# Designing a minibinder against DOWNSTREAM OF FLC

The target was Protein DOWNSTREAM OF FLC from Arabidopsis thaliana.

Target sequence: VGTPFHIEGSVYCDTCRFGFETIATQYIRGARVRIVCKDRVTLKSELVGVAVTGPDGKYKVAVRGDRQDQQCLAELVHSPLSRCQEADPGRSTATVILTRSNGAASTRHYANAMGFFRDEPLRGCAALRKRYLADGDNRAI

Starting binder sequence: DKIIEARLALMSKGERRVYDVKMNKVKKLGSKEAYKLVMEALKKFGKQEIPILELNKEIDKIIKKFN

Computed backbone of the complex, before any changes:
Amino acid sequence: VGTPFHIEGSVYCDTCRFGFETIATQYIRGARVRIVCKDRVTLKSELVGVAVTGPDGKYKVAVRGDRQDQQCLAELVHSPLSRCQEADPGRSTATVILTRSNGAASTRHYANAMGFFRDEPLRGCAALRKRYLADGDNRAI
Amino acid sequence: DKIIEARLALMSKGERRVYDVKMNKVKKLGSKEAYKLVMEALKKFGKQEIPILELNKEIDKIIKKFN
């Protein structure tokens, strides 16, 4: 009988189609996510939670039980934001490790953010790419 | 010890590229204290106690402090 794990994560619109969050990212309210865990021995999948993102694009799901023997994923289901409904294959799932045996003291576990691509990049995305990916150039502040 | 490595392996390609840029900046600082603070943030990230956006903010703060 333990405190449940609380999975928290974000769903965003990848406004530049970069595959990562930037200052131009638009977080998606009302996106649907599911948590699926797969037993490592039987290989059976179990839907252990569903969620809808709030106004800040974050979702929370409570999951009971230490699931050290399972492989758990958060998965994108749906984006209500028109022009941002193409799931990024690289960010359409996020592995969640639901065990206390890794030394975590908190009941809260953050999943990697998941993203949909915007249909067309915003203006200014080239400059943002340079800002985030410039190799060690100290002139980029 | 490799909770950190397991979590880093779950980054997308884009997320990894951003992380690698920041870690290169940390290496160029040449500061043992900065490296120690980055490792503390990485421990929290590996344990799922902070998301990647917060990890990146902490690394940026450290870079600014020791630059």
């Amino acid at each position: 009988v333990g405190t449940p794990f609380h999975i928290e994560g974000s769903v965003y619109c990848d406004t530049c189609r970069f595959g990562f969050e930037t200052i131009a990212t638009q977080y998606i309210r009302g996106a649907r996510v599911r948590i699926v865990c797969k037993d490592r021995v039987t290989l059976k999948s179990e839907l252990v939670g569903v969620a809808v993102t709030g106004p800040d694009g974050k979702y929370k799901v409570a999951v009971r039980g230490d699931r050290q023997d399972q492989q758990c994923l958060a998965e994108l289901v749906h984006s209500p934001l028109s022009r941002c409904q193409e799931a990024d294959p690289g960010r359409s799932t996020a592995t969640v490790i639901l065990t206390r045996s890794n030394g975590a003291a908190s009941t809260r576990h953050y999943a990697n953010a998941m993203g949909f691509f915007r249909d067309e990049p915003l203006r200014g995305c080239a400059a943002l790419r340079k800002r985030y990916l410039a190799d060690g150039d100290n002139r980029a502040i | 010890d490799k909770i950190i490595e397991a979590r880093l392996a779950l980054m997308s390609k884009g997320e990894r590229r951003v992380y690698d840029v920041k870690m290169n900046k940390v290496k160029k600082l040449g500061s043992k204290e900065a490296y120690k603070l980055v490792m503390e943030a990485l421990k929290k990230f590996g344990k799922q106690e902070i998301p990647i956006l917060e990890l990146n903010k902490e690394i940026d703060k450290i870079i600014k402090k020791f630059n």

All structures and binding effects described here were computed, and experiments would be needed to confirm them.

## Step 1

The edits M11Y, E15D and V21R gave much lower predicted affinity than the starting design, which remained the reference. Binder Glu15, on helix 2, had formed a salt bridge with target Arg91, while binder Val21 had rested against target Leu133 and the binder's loop residue Met11 had made only glancing contact. The variant could not be placed reliably, leaving the cause unclear.

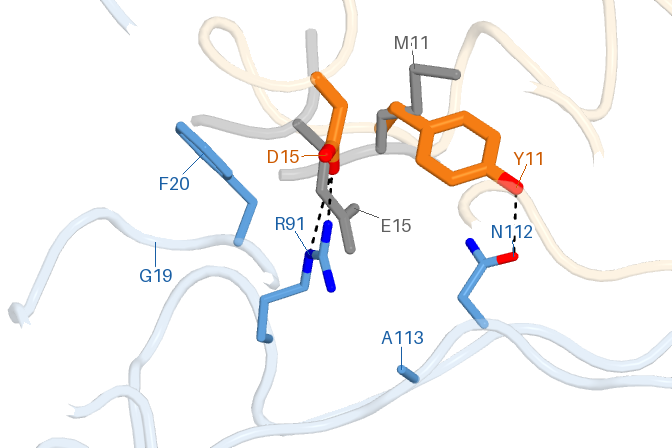
E15D and M11Y near target Phe20, Arg91 and Asn112, with old side chains gray, new ones orange and target residues blue. These views use one predicted model apiece and draw its polar contacts as dashes; some don't hold up in repeat predictions, and the text doesn't count them.

## Step 2

With E15D and K28R, the modelled interface improved greatly, and this design became the reference. On binder helix 2, the shorter Asp15 kept the salt bridge to target Arg91, giving up some packing but no longer lying near the negative charge of target Glu21. Binder Arg28 paired with target Asp135, whereas lysine had only grazed target Gly136. Less repulsion and a new charge pair plausibly contributed, though neither edit was isolated.

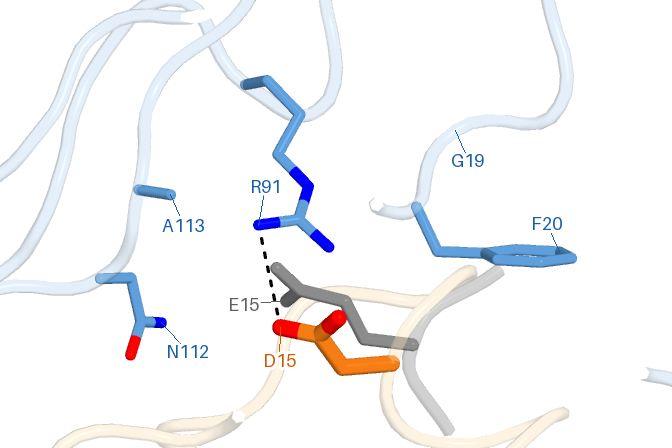
E15D beside target Phe20, Arg91 and Asn112.

## Step 3

V18L, E49F and P51Y were expected to hurt binding severely. Binder Val18 had sat against target Phe20, and in the binder loop after helix 3, Pro51 had leaned on target Tyr110, with Glu49 brushing the surface nearby. No dependable complex emerged. All the replacements were larger, so crowding was one possible cause.

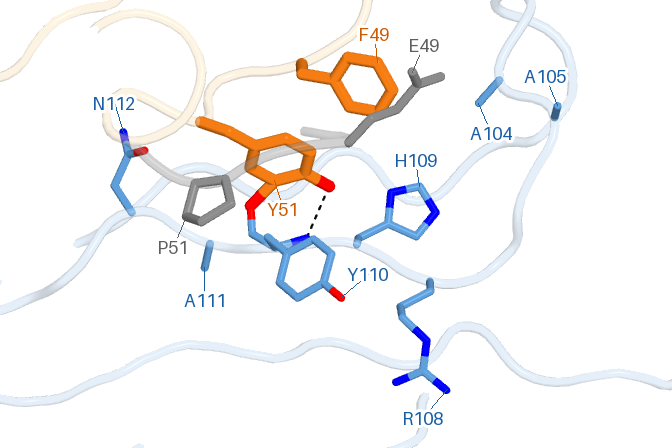
P51Y and E49F near target Ala104, Arg108 and Tyr110.

## Step 4

Predicted affinity was lower after D15E, E33K and I50M. Binder Glu15 kept the bridge to target Arg91 but again approached target Glu21, consistent with renewed repulsion. Target Asp135 switched partners from binder Arg28 to Lys25. Binder position 33, on helix 3, made no lasting contact, and loop position 50 only skimmed target Tyr110 with either side chain.

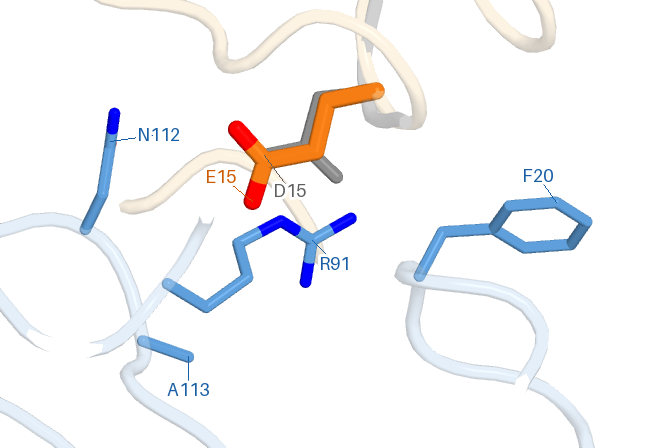
D15E alongside target Phe20 and Arg91.

## Step 5

K13P and I50M made the modelled interface deteriorate sharply. Binder Pro13, on helix 2, brushed target Gly90 where lysine had made no stable contact, and Met50 stayed peripheral. Elsewhere, binder Arg17 and Arg28 traded their contacts with target Leu133 and Asp135 for hydrogen bonds to the target backbone. The edited residues' own contacts did not explain so large a loss.

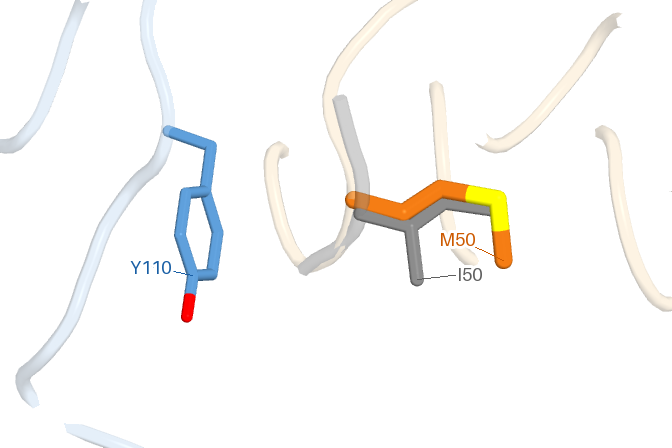
I50M next to target Tyr110.

## Step 6

The pair E49M and P51A gave far lower predicted affinity. Binder Ala51 only grazed target Tyr110, against which proline had packed, and Met49 added little. The binder shifted, and its Ser12 lost hold of target Arg91. Proline's rigid ring may have both shaped the loop and supplied a surface for the tyrosine, though E49M could also have contributed.

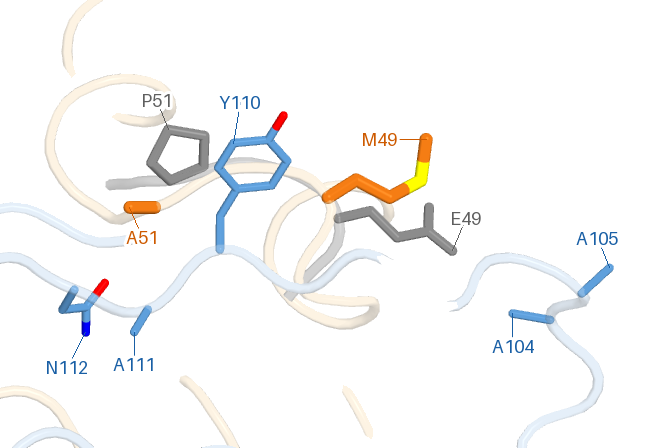
P51A and E49M near target Ala104, Tyr110 and Asn112.

## Step 7

R7A, K25R and E40K were expected to help binding, and were carried into a new reference. Binder positions 7 (helix 1) and 40 (helix 3) had no persistent target contact before or after. On helix 2, Arg25 just reached target Asp135, where lysine had lacked a partner. Arginine's long, positive side chain may suit that acidic spot, but so faint a contact left the gain largely unexplained.

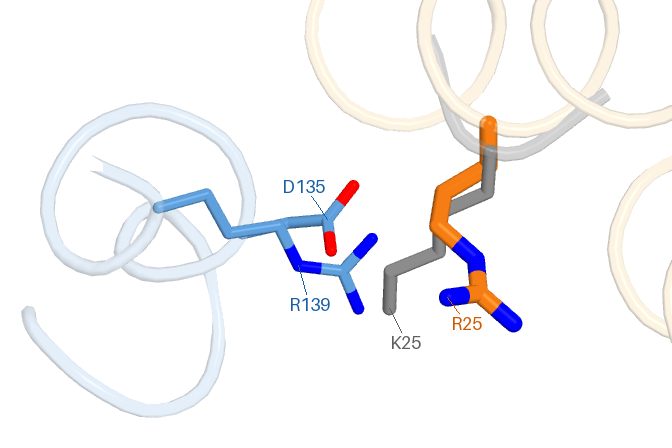
K25R with target Asp135 and Arg139.

## Step 8

After D15Y and E49Y, the modelled interface deteriorated badly. No trustworthy binding arrangement was found. Tyrosine lacks the charge that paired binder Asp15 with target Arg91, a likely cost, although added bulk at binder position 49 could also have mattered.

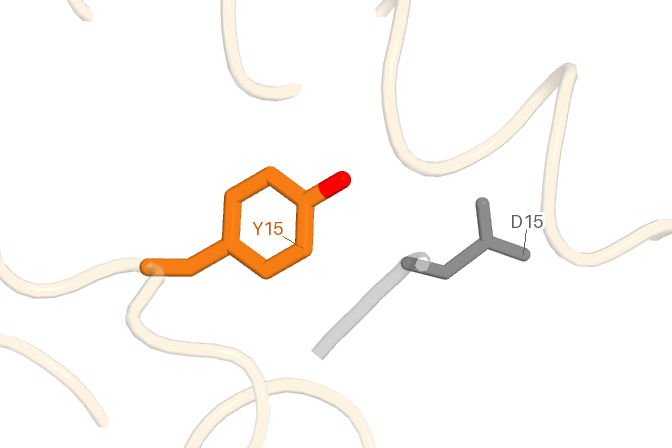
D15Y, with the old binder overlaid on the new pose.

## Step 9

K13P, D20E and E49Q left predicted affinity about unchanged, so the reference stood. Binder Gln49 hydrogen-bonded to the backbone of target Ser106 and Arg108; its amide can donate hydrogen bonds, unlike glutamate's carboxylate. Binder Pro13 settled against target Gly90, and binder position 20 stayed out of contact. Proline at 13 was therefore tolerable in this setting, and the extra bonds brought no net gain.

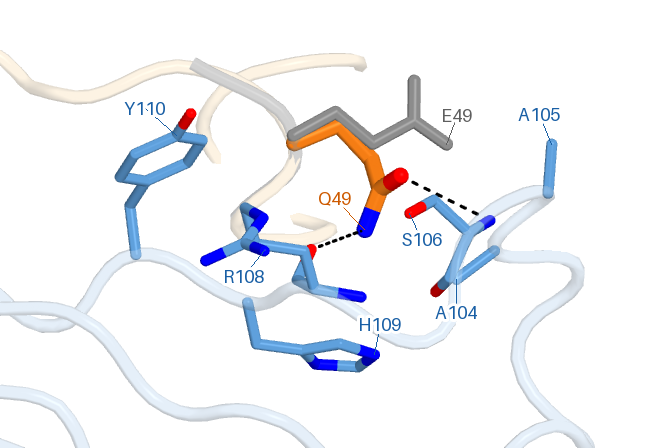
E49Q beside target Ser106 and Arg108.

## Step 10

Together, R17M and P51I were expected to hurt binding greatly. Binder Arg17, on helix 2, had lain against target Leu133 despite the nearby positive charge of target Arg129. Methionine removed that like-charge pairing, but the proline facing target Tyr110 went too. The binder's placement became too uncertain to separate these effects.

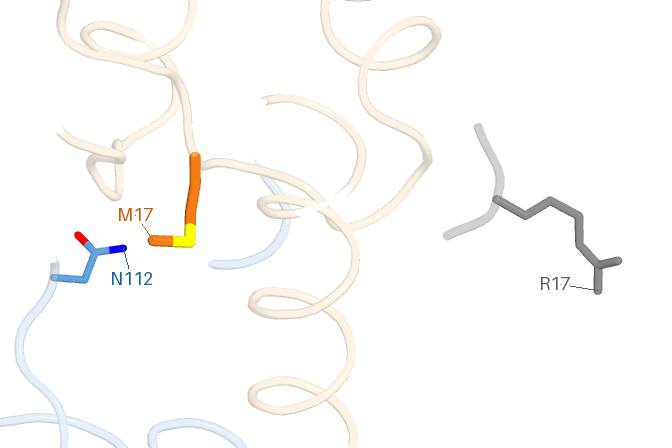
R17M and target Asn112, with the old binder superimposed on the new pose.

## Step 11

The modelled interface held roughly steady with K43E, E49Q and I50M, which were not adopted. Binder Gln49 replaced glutamate's light contacts with packing against target Ala104 and a hydrogen bond to the backbone of target Arg108. Binder position 43, on helix 3, remained unengaged, and Met50 merely brushed target Tyr110.

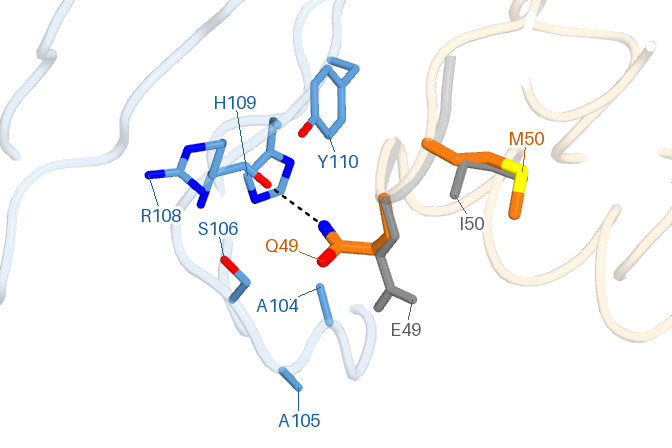
E49Q and I50M near target Ala104, Arg108 and Tyr110.

## Step 12

Predicted affinity was far lower with D15T, R25K and K43E. The variant had no well-defined position on the target. Threonine is close to aspartate in size but neutral, so losing the salt bridge to target Arg91 was the likeliest cause, as binder positions 25 and 43 had made little or no contact.

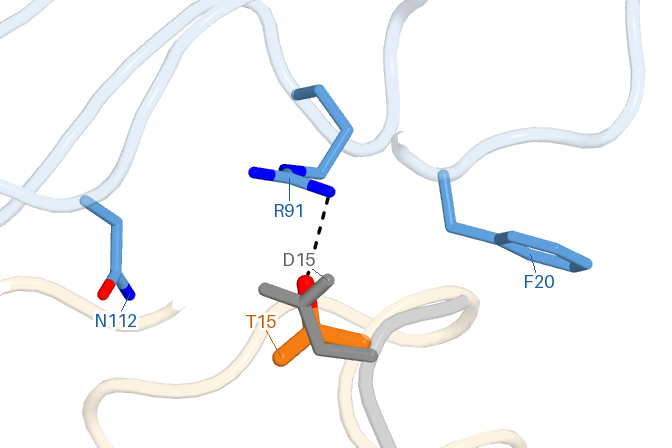
D15T with target Phe20, Arg91 and Asn112.

## Step 13

R17Y, V18L and R25Y, all on helix 2, caused a steep deterioration of the modelled interface. Yet binder Tyr17 still met target Leu133, binder Leu18 kept target Phe20 and added Ile141, and binder Tyr25 hydrogen-bonded to target Arg139. Binder Val21 did lose its packing against target Leu133, hinting that the bulkier groups altered how the helix sat.

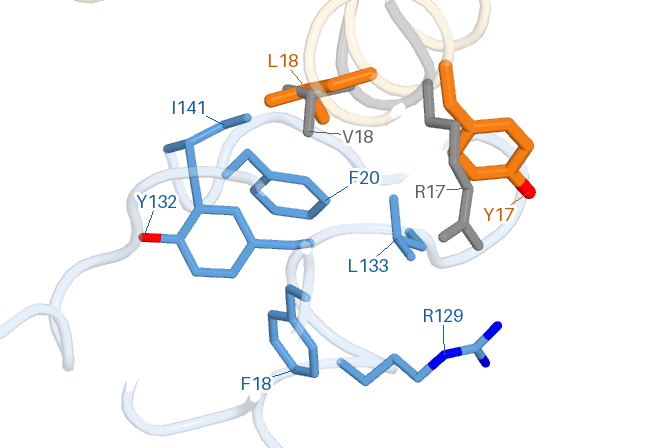
V18L and R17Y among target Phe20, Leu133 and Ile141.

## Step 14

V21F, E33K and Q48N were expected to hurt binding heavily. The binder's loop residue Gln48 had hydrogen-bonded to the backbone of target Thr95 and Ile97, nestled against Ile97, His109 and Tyr110, and paired its own backbone with that of Tyr110. Asparagine may be too short to reach those partners, but without a reliable complex, added bulk at binder position 21 also remained suspect.

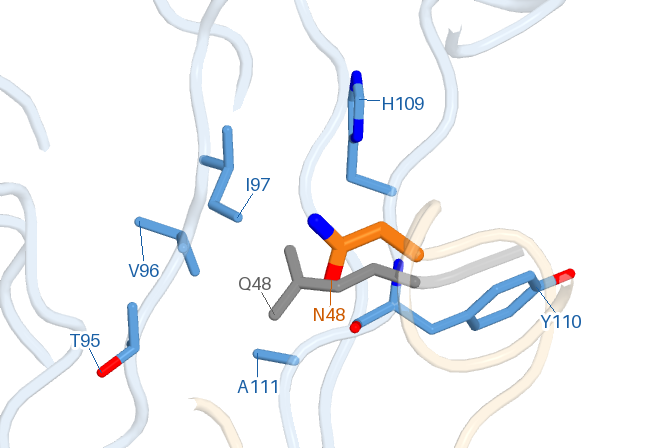
Q48N near target Thr95, Ile97 and Tyr110.

## Step 15

With R28D, Q48L and P51G, predicted affinity was much lower. No convincing placement was obtained. Binder Arg28 had been near target Arg139 in this reference, so an acid there might have been attractive. However, the binder also lost the amide of Gln48 and the rigidity of Pro51, which probably outweighed any benefit.

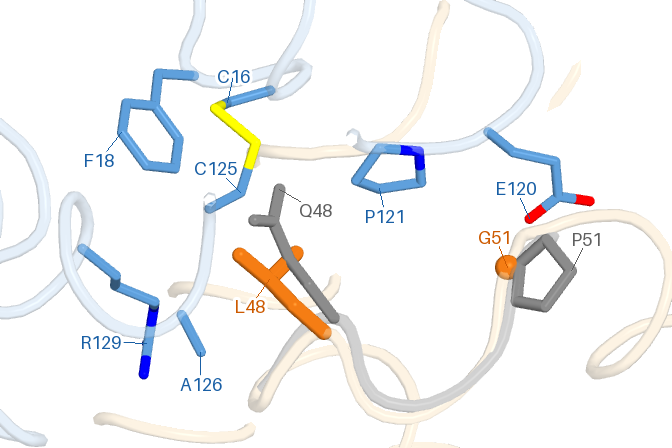
Q48L and P51G near target Phe18, Pro121 and Arg129, with the old binder overlaid on the new pose.

## Step 16

D15W, R17F and I50W led to a far poorer modelled interface. The new contacts could not be established. Large aromatics replaced the binder's acidic partner for target Arg91 and its flexible contact with target Leu133, so lost charge pairing and crowding were both plausible.

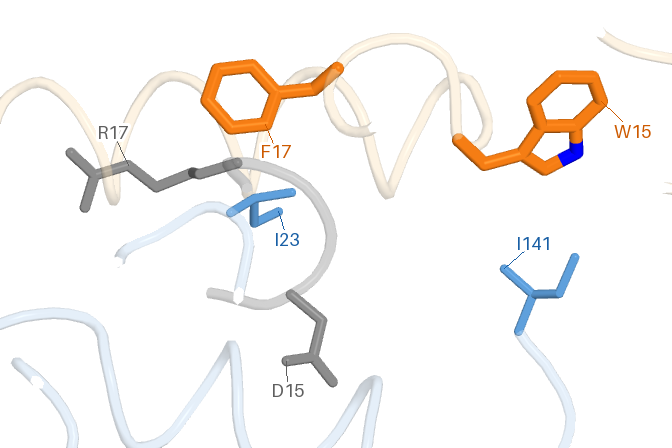
R17F and D15W near target Ile23 and Ile141, with the old binder superimposed on the new pose.

## Step 17

The combination of D15E, V21F and R25K was expected to hurt binding. As in step 4, binder Glu15 bridged to target Arg91 but came close to target Glu21, again suggesting repulsion. Binder Phe21 kept contact with target Leu133 while exchanging Asp135 for Ala134, and binder Lys25 lost arginine's light touch on target Asp135.

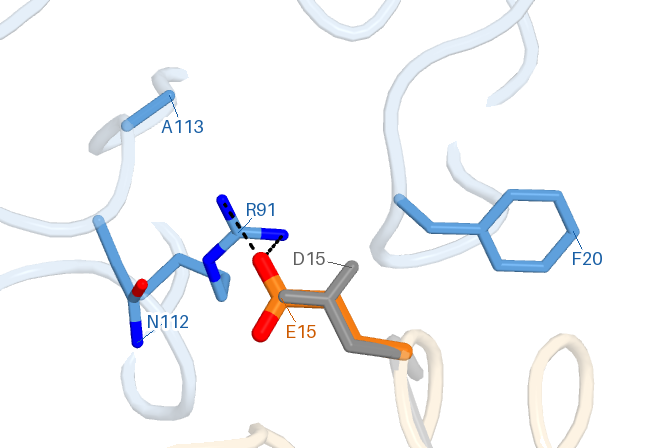
D15E near target Phe20, Arg91 and Asn112.

## Step 18

Predicted affinity fell steeply with R17F, Q48K and P51F. These binder positions had engaged target Leu133 and the surface around Ile97 and Tyr110, and the variant could not be positioned with confidence. Charged lysine cannot accept hydrogen bonds as glutamine does, one of several possible causes.

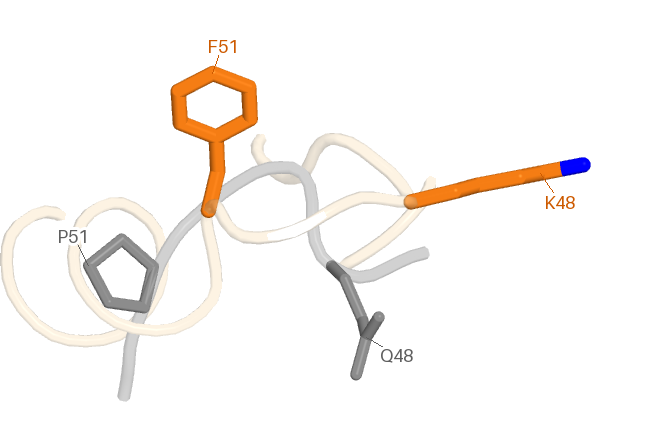
Q48K and P51F, with the old binder laid over the new pose.

## Step 19

F45Y, E49Q and I50M gave slightly higher predicted affinity and were kept. On binder helix 3, Phe45 had only grazed target Asn112, whereas Tyr45 hydrogen-bonded to it, presumably through its added hydroxyl. Binder Gln49 and Met50 made the same contacts as in step 11. That neutral result pointed toward Tyr45 as the useful edit, although step 11 had also included K43E.

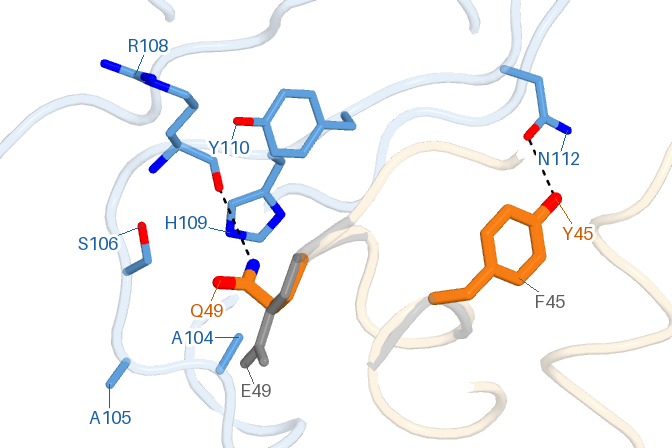
E49Q and F45Y beside target Ala104, Arg108 and Asn112.

## The resulting design

The best design came from step 19, with far higher predicted affinity than the start. It carried R7A, E15D, K25R, K28R, E40K, F45Y, E49Q and I50M.

Final binder sequence: DKIIEAALALMSKGDRRVYDVKMNRVKRLGSKEAYKLVMKALKKYGKQQMPILELNKEIDKIIKKFN

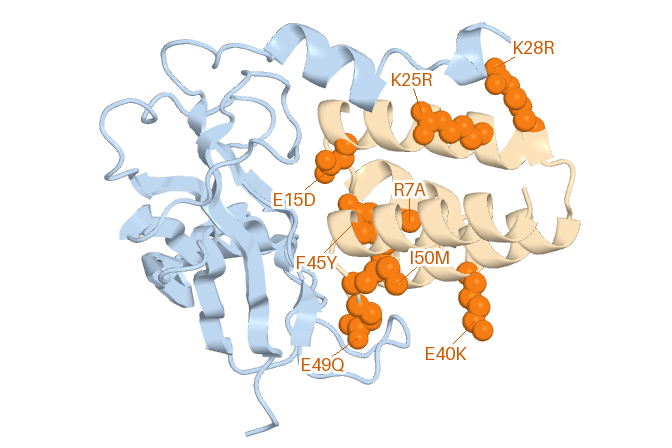
The final complex, with the target pale blue, the binder pale orange and side chains that differ from the start as orange spheres.

## What this target wants from a binder

Along binder helix 2, the predictions favored a short acid at position 15, pairing with target Arg91 while staying clear of target Glu21. Compact valines at binder positions 18 and 21 covered target Phe20 and Leu133, and binder Arg17 also leaned on Leu133. Arginines at binder positions 25 and 28 each arrived with a gain, and Arg25 held the salt bridge to target Asp135 in the final model.

In the binder loop, the predictions favored Gln48 for its hydrogen bonds to the target backbone and Pro51 against target Tyr110. Hydrogen-bonding side chains at binder positions 45 and 49 offered a small refinement at most. The binder's Leu10 and Ser12 also contacted target Thr95 and Arg91, respectively, but were never varied.

Because the edits came in groups, these preferences were inferences. The predictions argued against lengthening or neutralizing binder Asp15, replacing Gln48 or Pro51, and loading the contact face of helix 2 with bulky aromatics.